User: The target is a DUF4258 domain-containing protein from the PVC group.

Target sequence: MRRETRSTPSKPINISGHARFEMRRRGIQQVEIERVVRSPEQVLPSRKGRDIYQSRIGARAGLLLRVIVKEAATAYHVVTAYKTSKIAKYWKPS

Starting binder: MSELEREIEKVKKRIIEGFKAYNSQEIIGGILMMYFVPEFPDKEAKEVLERVKKDAKKEGIDAEEGIKKALKEVEKLYQ

Modelled complex:
Amino acid sequence: MRRETRSTPSKPINISGHARFEMRRRGIQQVEIERVVRSPEQVLPSRKGRDIYQSRIGARAGLLLRVIVKEAATAYHVVTAYKTSKIAKYWKPS
Amino acid sequence: MSELEREIEKVKKRIIEGFKAYNSQEIIGGILMMYFVPEFPDKEAKEVLERVKKDAKKEGIDAEEGIKKALKEVEKLYQ
Repeated sequence: MRRETRSTPSKPINISGHARFEMRRRGIQQVEIERVVRSPEQVLPSRKGRDIYQSRIGARAGLLLRVIVKEAATAYHVVTAYKTSKIAKYWKPS
Repeated sequence: MSELEREIEKVKKRIIEGFKAYNSQEIIGGILMMYFVPEFPDKEAKEVLERVKKDAKKEGIDAEEGIKKALKEVEKLYQ
């Protein structure tokens, strides 16, 4: 079974130990991180070669989940993450 | 109080509370707040860490080595 077939395996998401600490501290679930990394509403450049993957979340989209990511060839490395209600502060205008 | 000064106070408080609680992840979290969330200019980040060392000393905490260790851990997150 060596042929490139119906799908390519998704690039893995590696969540750092510090990011897991922040997830517990802030009530962020792993599925929320993975959804934002896989299908971000926006990706913004950040300092030190990182990007911020972000999406609005919650029933009324009242929170912005911001995930700081270093994308490597072999994986997405999640450095840290947080939720904020200050969406207008961080949302990229269209 | 300016928005930047408000953010500085939040970072200082988080780091000092991390030292009081012997929680290196809180210290790392405070340092990361300066670099990514919210982003500080590099000059300001260095000044905040010096202020943390001074404020901690007033409370009997020698934060120098703990900050060095936390900065090394932050650098690992860039690899």

Model: All structures and outcomes here are computed rather than measured, so real binding may differ.

User: What do E26Q and Q79E do in the first round?

Model: They are predicted to diminish binding sharply, and the starting design remains the template. E26, in binder helix 2, lies against target F21 and forms a salt bridge with R25, which neutral glutamine cannot keep. The binder's terminal Q79 has a backbone hydrogen bond to target K70. The variant finds no reliable placement, so neither edit can be singled out.

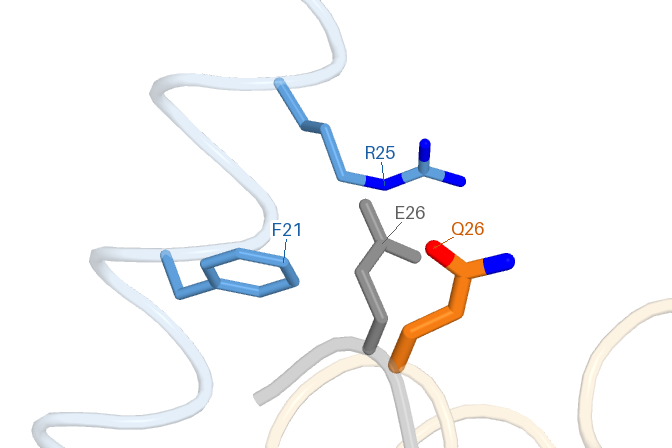
E26Q beside target F21 and R25, with the old side chain gray, the new one orange and target residues blue. Dashes in these pictures mark polar contacts in a single prediction; the text follows the consensus of the predictions, so the two can differ.

User: What about R14D with F36Y?

Model: The calculation strongly disfavors them. R14, in binder helix 1, pairs with target E22, while F36 in helix 2 rests on target I68. Reversing the charge and adding a ring hydroxyl could each disturb this fit, but the model is too uncertain to show how.

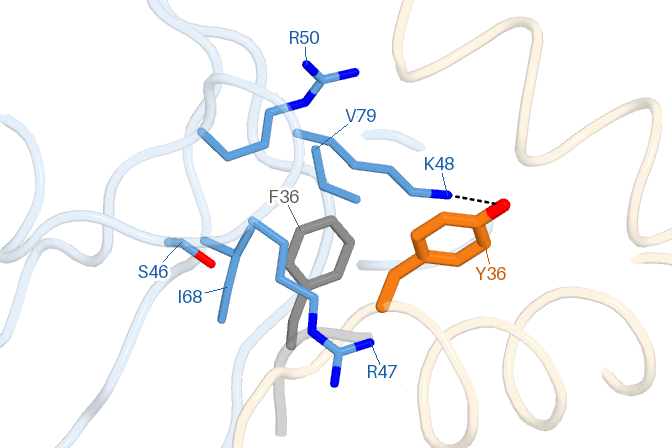
F36Y with target S46, R47, K48, R50, I68 and V79.

User: And Q25G with D42S?

Model: Predicted binding falls steeply, with no dependable binding mode. Binder Q25, in helix 2, hydrogen-bonds to target H18 and nestles against H18 and F21; D42, in helix 3, bridges to target R47. Glycine removes the side chain and tends to loosen helices, while serine removes the charge. Either could matter.

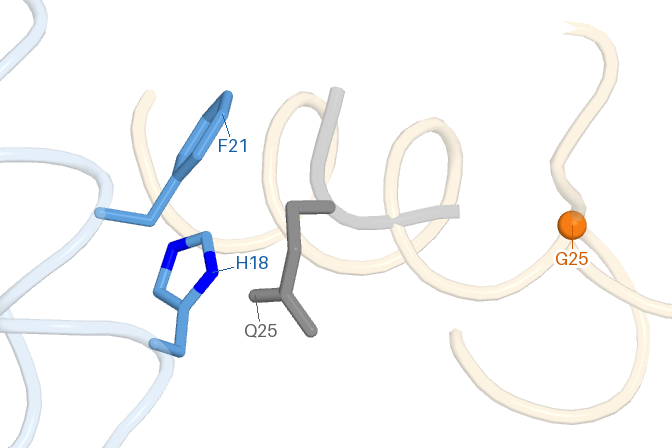
Q25G near target H18 and F21, with the variant overlaid on the earlier pose.

User: How do R14E and E26V fare?

Model: They are predicted to diminish binding. Binder E14 forms salt bridges with target R25 and R26, previously like-charged neighbors, but now faces E22 with a matching charge. Binder V26 still touches target F21 and R25, without the salt bridge. The new pairings apparently fail to cover the losses, and the template stays.

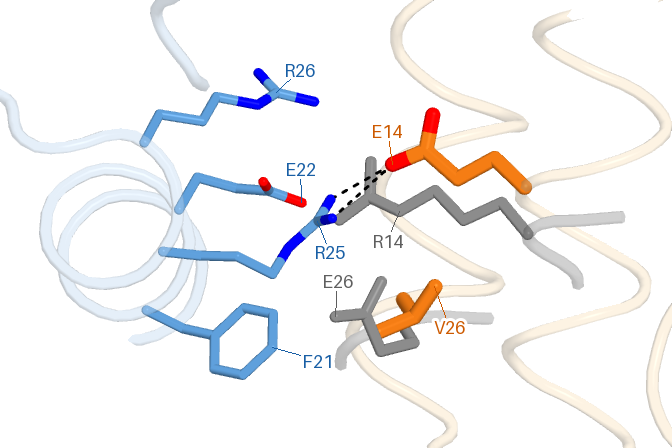
R14E and E26V with target F21, E22, R25 and R26.

User: What happens with E7S and P38F?

Model: The calculation strongly favors them, and this becomes the template. Binder E7 in helix 1 and P38 in helix 2 only graze target K89 and Y90, respectively, and neither replacement makes a lasting contact. Nearby, binder F36 gains packing against target R47 and V37 a backbone hydrogen bond to Y90, while Q79 loses its bond to K70. Removing proline may let helix 2 settle better, though the edits are not tested separately.

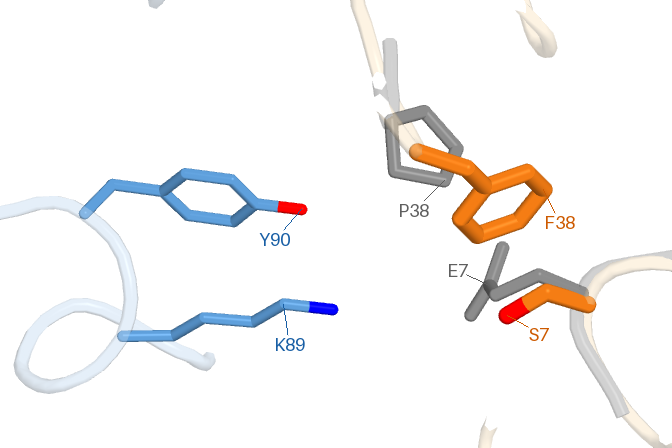
P38F and E7S with target K89 and Y90.

User: Next is Q25A with M33K.

Model: A large drop in binding is predicted, and the binder's position becomes uncertain. Alanine cannot reproduce Q25's hydrogen bond to target H18. M33, also in binder helix 2, skims target R26, where lysine could be repelled. Both variants that shorten Q25 fare badly, suggesting it matters, although each carries another edit.

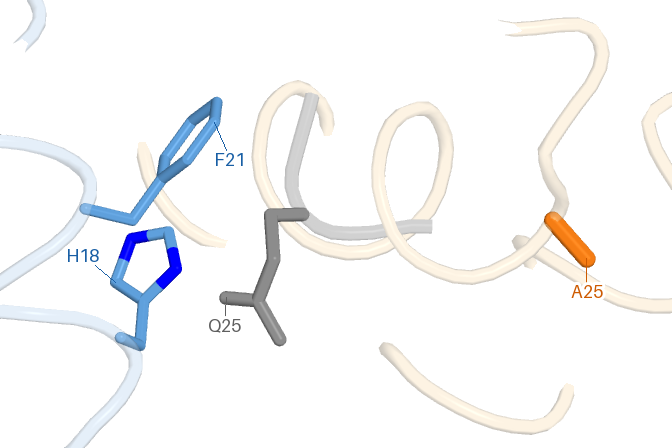
Q25A near target H18 and F21, with the variant superimposed on the earlier pose.

User: What about E39D and P41T?

Model: Predicted binding is essentially unchanged, so the template stays. Both sit in the loop after binder helix 2. E39 brushes target R47 and I52, and the shorter aspartate has no persistent contact. T41, like the proline, hardly reaches target R47. These side chains seem peripheral.

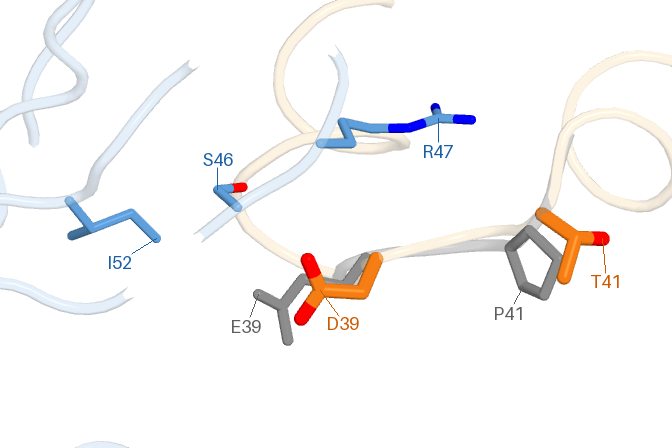
E39D and P41T with target S46, R47 and I52.

User: And Y35L with E39Y?

Model: These are heavily disfavored by the calculation, which yields no trustworthy arrangement. Y35, in binder helix 2, lies against target R47 and hydrogen-bonds to it through the backbone. Leucine lacks the flat ring, and E39Y replaces an acid near that arginine with a bulky group. The cause remains unresolved.

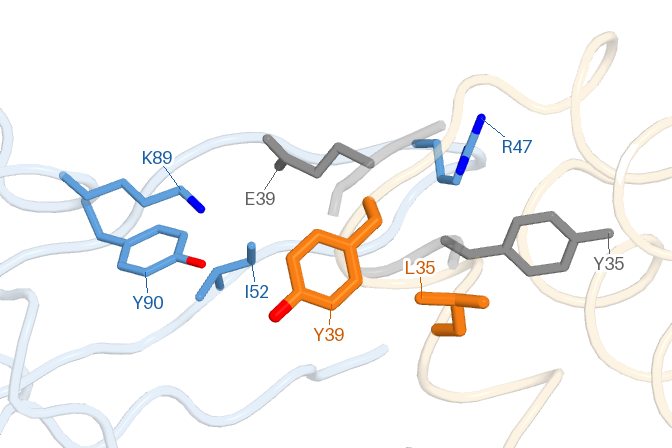
E39Y and Y35L with target R47, I52, K89 and Y90, the variant overlaid on the earlier pose.

User: How about R14Y and V37F?

Model: They are predicted to diminish binding greatly. Binder Y14 hydrogen-bonds to target E22 and R25 but cannot form arginine's salt bridge. In helix 2, V37 touches target Y82 and has the backbone bond to Y90; F37 spreads across Y82, T84 and Y90 without that bond. Broader packing does not appear to compensate.

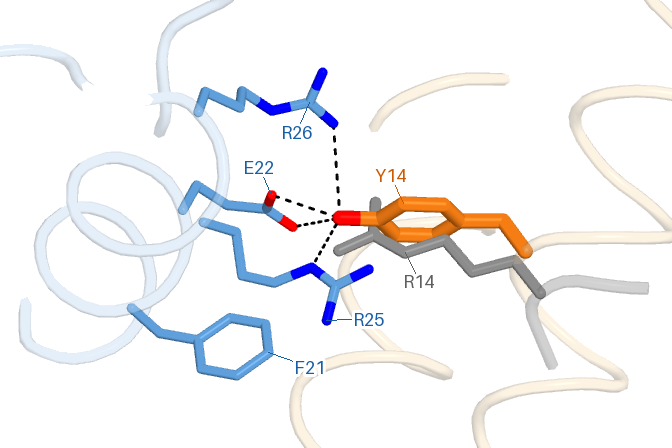
R14Y with target F21, E22, R25 and R26.

User: What do Y35H and Y78R do?

Model: The calculation disfavors them by a wide margin. Binder H35 largely lets go of target R47, and F36 loses its packing there too. In binder helix 4, R78 keeps tyrosine's contacts with target K48 and R50 but brings positive charge beside both. Repulsion plausibly adds to the lost packing.

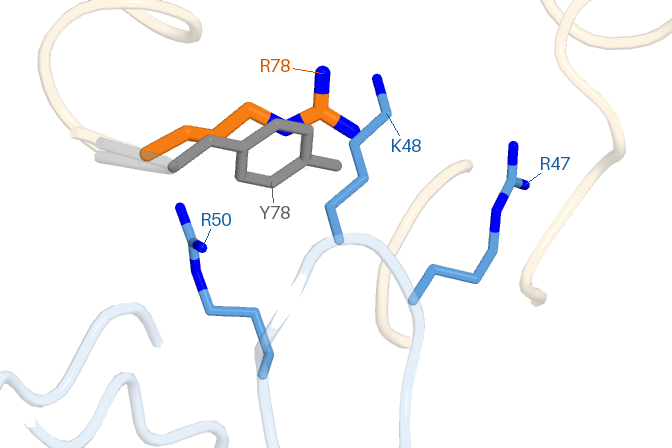
Y78R with target R47, K48 and R50.

User: Then D42E with L77Y?

Model: Weaker binding is predicted. Binder E42 keeps the charge yet loses the salt bridge to target R47, so length seems important. In helix 4, L77 touches target H18 and V79, whereas the larger tyrosine meets S16 and V79. Binder L32 also loses contact with target T80, and V37 its bond to Y90.

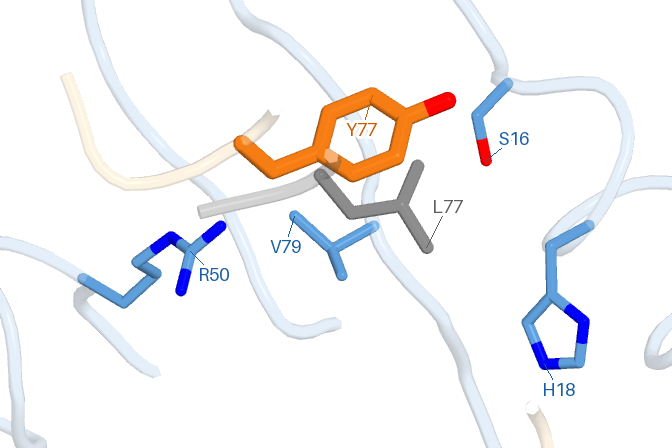
L77Y with target S16, H18, R50 and V79.

User: What about F40G and D42L?

Model: They are strongly disfavored by the calculation. The binder's loop residue F40 has a backbone hydrogen bond to target R47, which is lost with flexible glycine, and leucine cannot keep D42's salt bridge. Binder F36 also leaves R47. Although Q79 regains its bond to target K70, releasing R47 probably costs more.

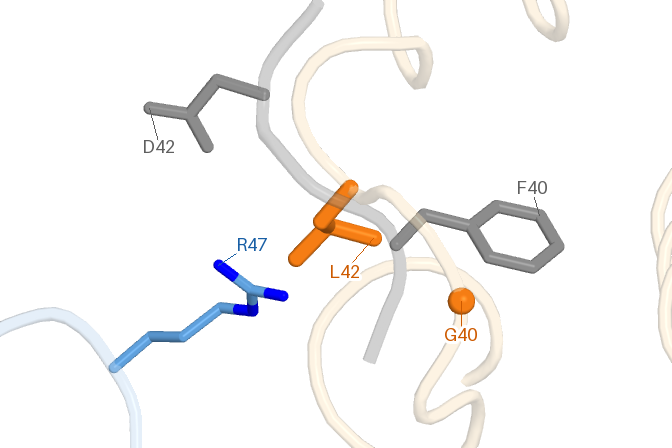
D42L and F40G near target R47, with the old binder placed on the new pose.

User: And F36E with P41S?

Model: They are predicted to boost binding, and both carry forward into the template. Binder F36 packs against target S46, R47, R50 and I68. Glutamate keeps the I68 contact and adds a hydrogen bond to S46, a salt bridge with R50 and a backbone bond to Y82. Binder Y78 shifts from target K48 to V79, while S41 has no stable contact. An acid suiting this basic patch is the likeliest explanation, though F36E is not isolated.

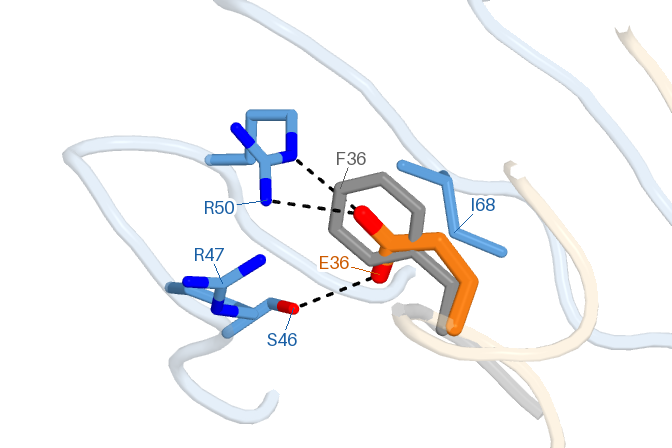
F36E with target S46, R47, R50 and I68.

User: How do M33Q and Y35N compare?

Model: The calculation is indifferent, and the template is kept. Binder Q33 gives up a faint contact with target R26, and N35 scarcely reaches R47. Elsewhere, binder E36 gains target T80 and N23 loses F21. So the ring at 35 seems dispensable, at least in this template.

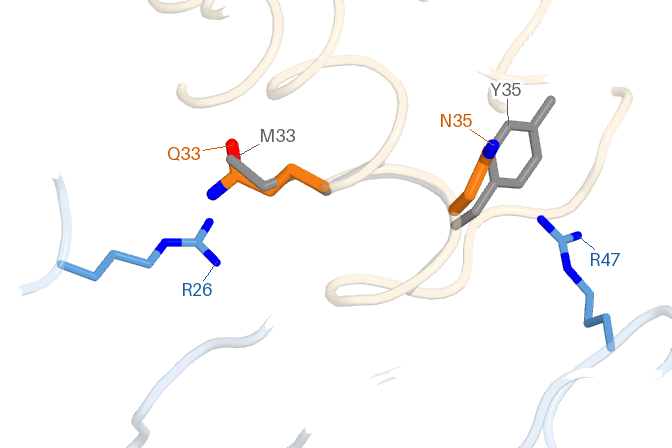
Y35N and M33Q with target R26 and R47.

User: What about E36D and V37I?

Model: Predicted binding holds level, and neither edit is adopted. Binder D36 retains the target R50 salt bridge and I68 contact but loses the bonds to S46 and Y82. Binder I37 stays on target Y82 without the Y90 bond. Charge pairing and packing may matter more here than those hydrogen bonds.

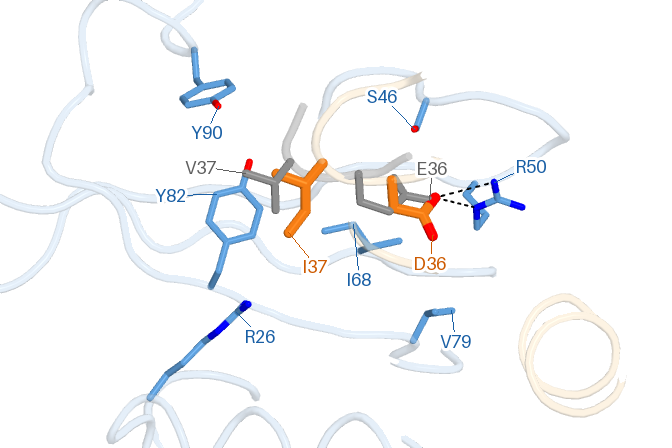
E36D and V37I with target R26, S46, R50, I68, V79, Y82 and Y90.

User: And E26K with L77Y?

Model: This pair is predicted to diminish binding severely. Binder K26 still touches target F21 but puts a positive charge where glutamate paired with R25. Binder Y77 again trades target H18 for S16, also touching V79. The fall exceeds that of the earlier L77Y round, hinting at a cost of charge reversal, though the templates differ.

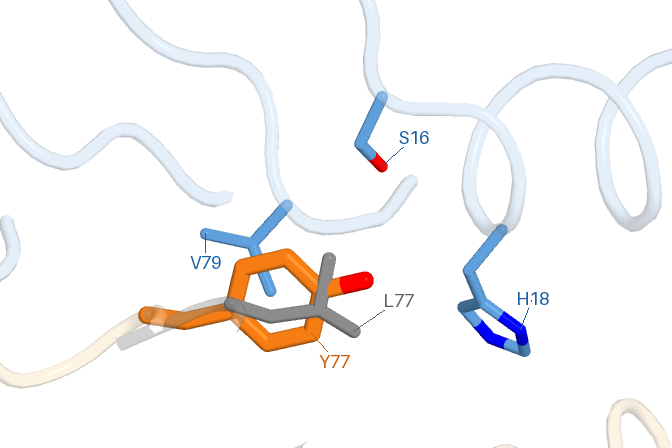
L77Y with target S16, H18 and V79.

User: What happens with L32F and Y78H?

Model: The calculation disfavors them. In binder helix 2, F32 touches the same target residues as leucine: H18, V79 and T80. Binder H78 gains a hydrogen bond to target R50 but loses V79. Reduced hydrophobic cover or crowding by phenylalanine could be responsible.

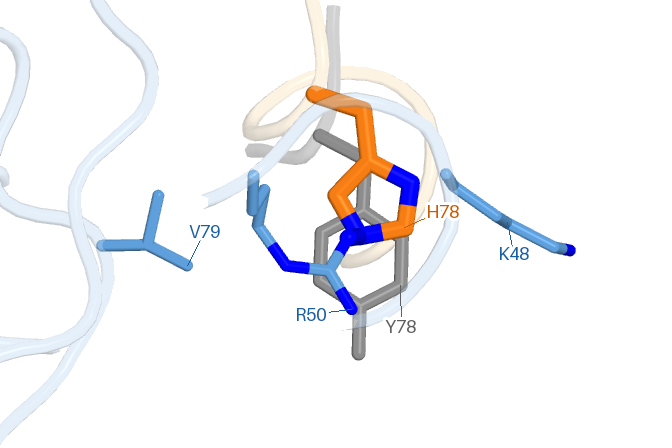
Y78H with target K48, R50 and V79.

User: How about R14Y with V37D?

Model: Much weaker binding is predicted. Binder Y14 contacts target R25 but abandons E22, and binder E26 loses its salt bridge to R25. D37 sets a charge against target Y82's ring and loses the Y90 bond. Disrupted charge pairs and an ill-suited acid may both contribute.

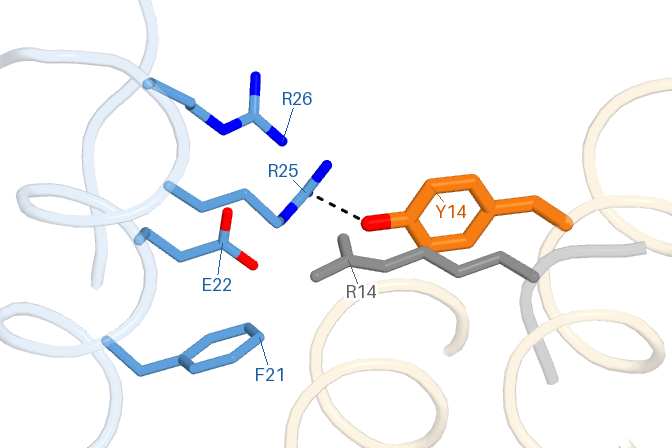
R14Y beside target F21, E22, R25 and R26.

User: Which design comes out best, and what does this target want?

Model: The best carries E7S, P38F, F36E and P41S, and the calculation strongly favors it over the start, with a confidently modelled interface.

Final binder: MSELERSIEKVKKRIIEGFKAYNSQEIIGGILMMYEVFEFSDKEAKEVLERVKKDAKKEGIDAEEGIKKALKEVEKLYQ

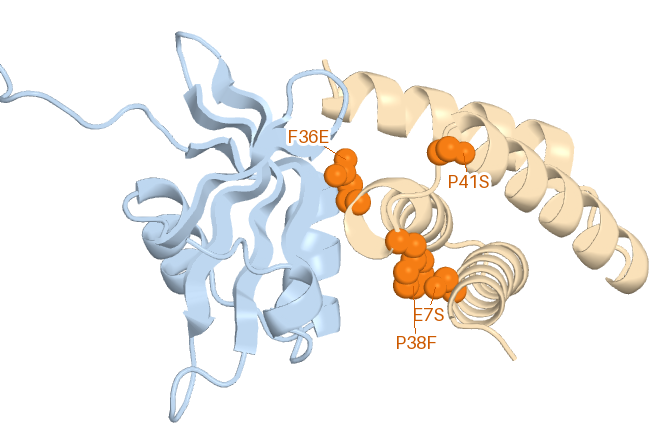
The final complex, with the target pale blue, the binder pale orange and side chains changed from the start as orange spheres.

Since edits come in pairs, individual preferences are inferences. The predictions favor acids facing the target's arginines: binder E26 at R25, glutamate or aspartate at 36 by R50, and the short D42 at R47. Binder R14 supplies the opposite charge for target E22.

Around target H18, F21 and V79, they favor binder Q25 for hydrogen bonding, leucines at 32 and 77, and tyrosine at 78. Target Y82 suits valine or isoleucine at binder 37. Serine at 7 and phenylalanine in place of proline at 38 are favored together, apparently indirectly.

The predictions argue against positive charges at binder 26 or 78, shortening Q25, swapping the leucines for aromatic rings, and loosening the hold on target R47 through binder 40 and 42.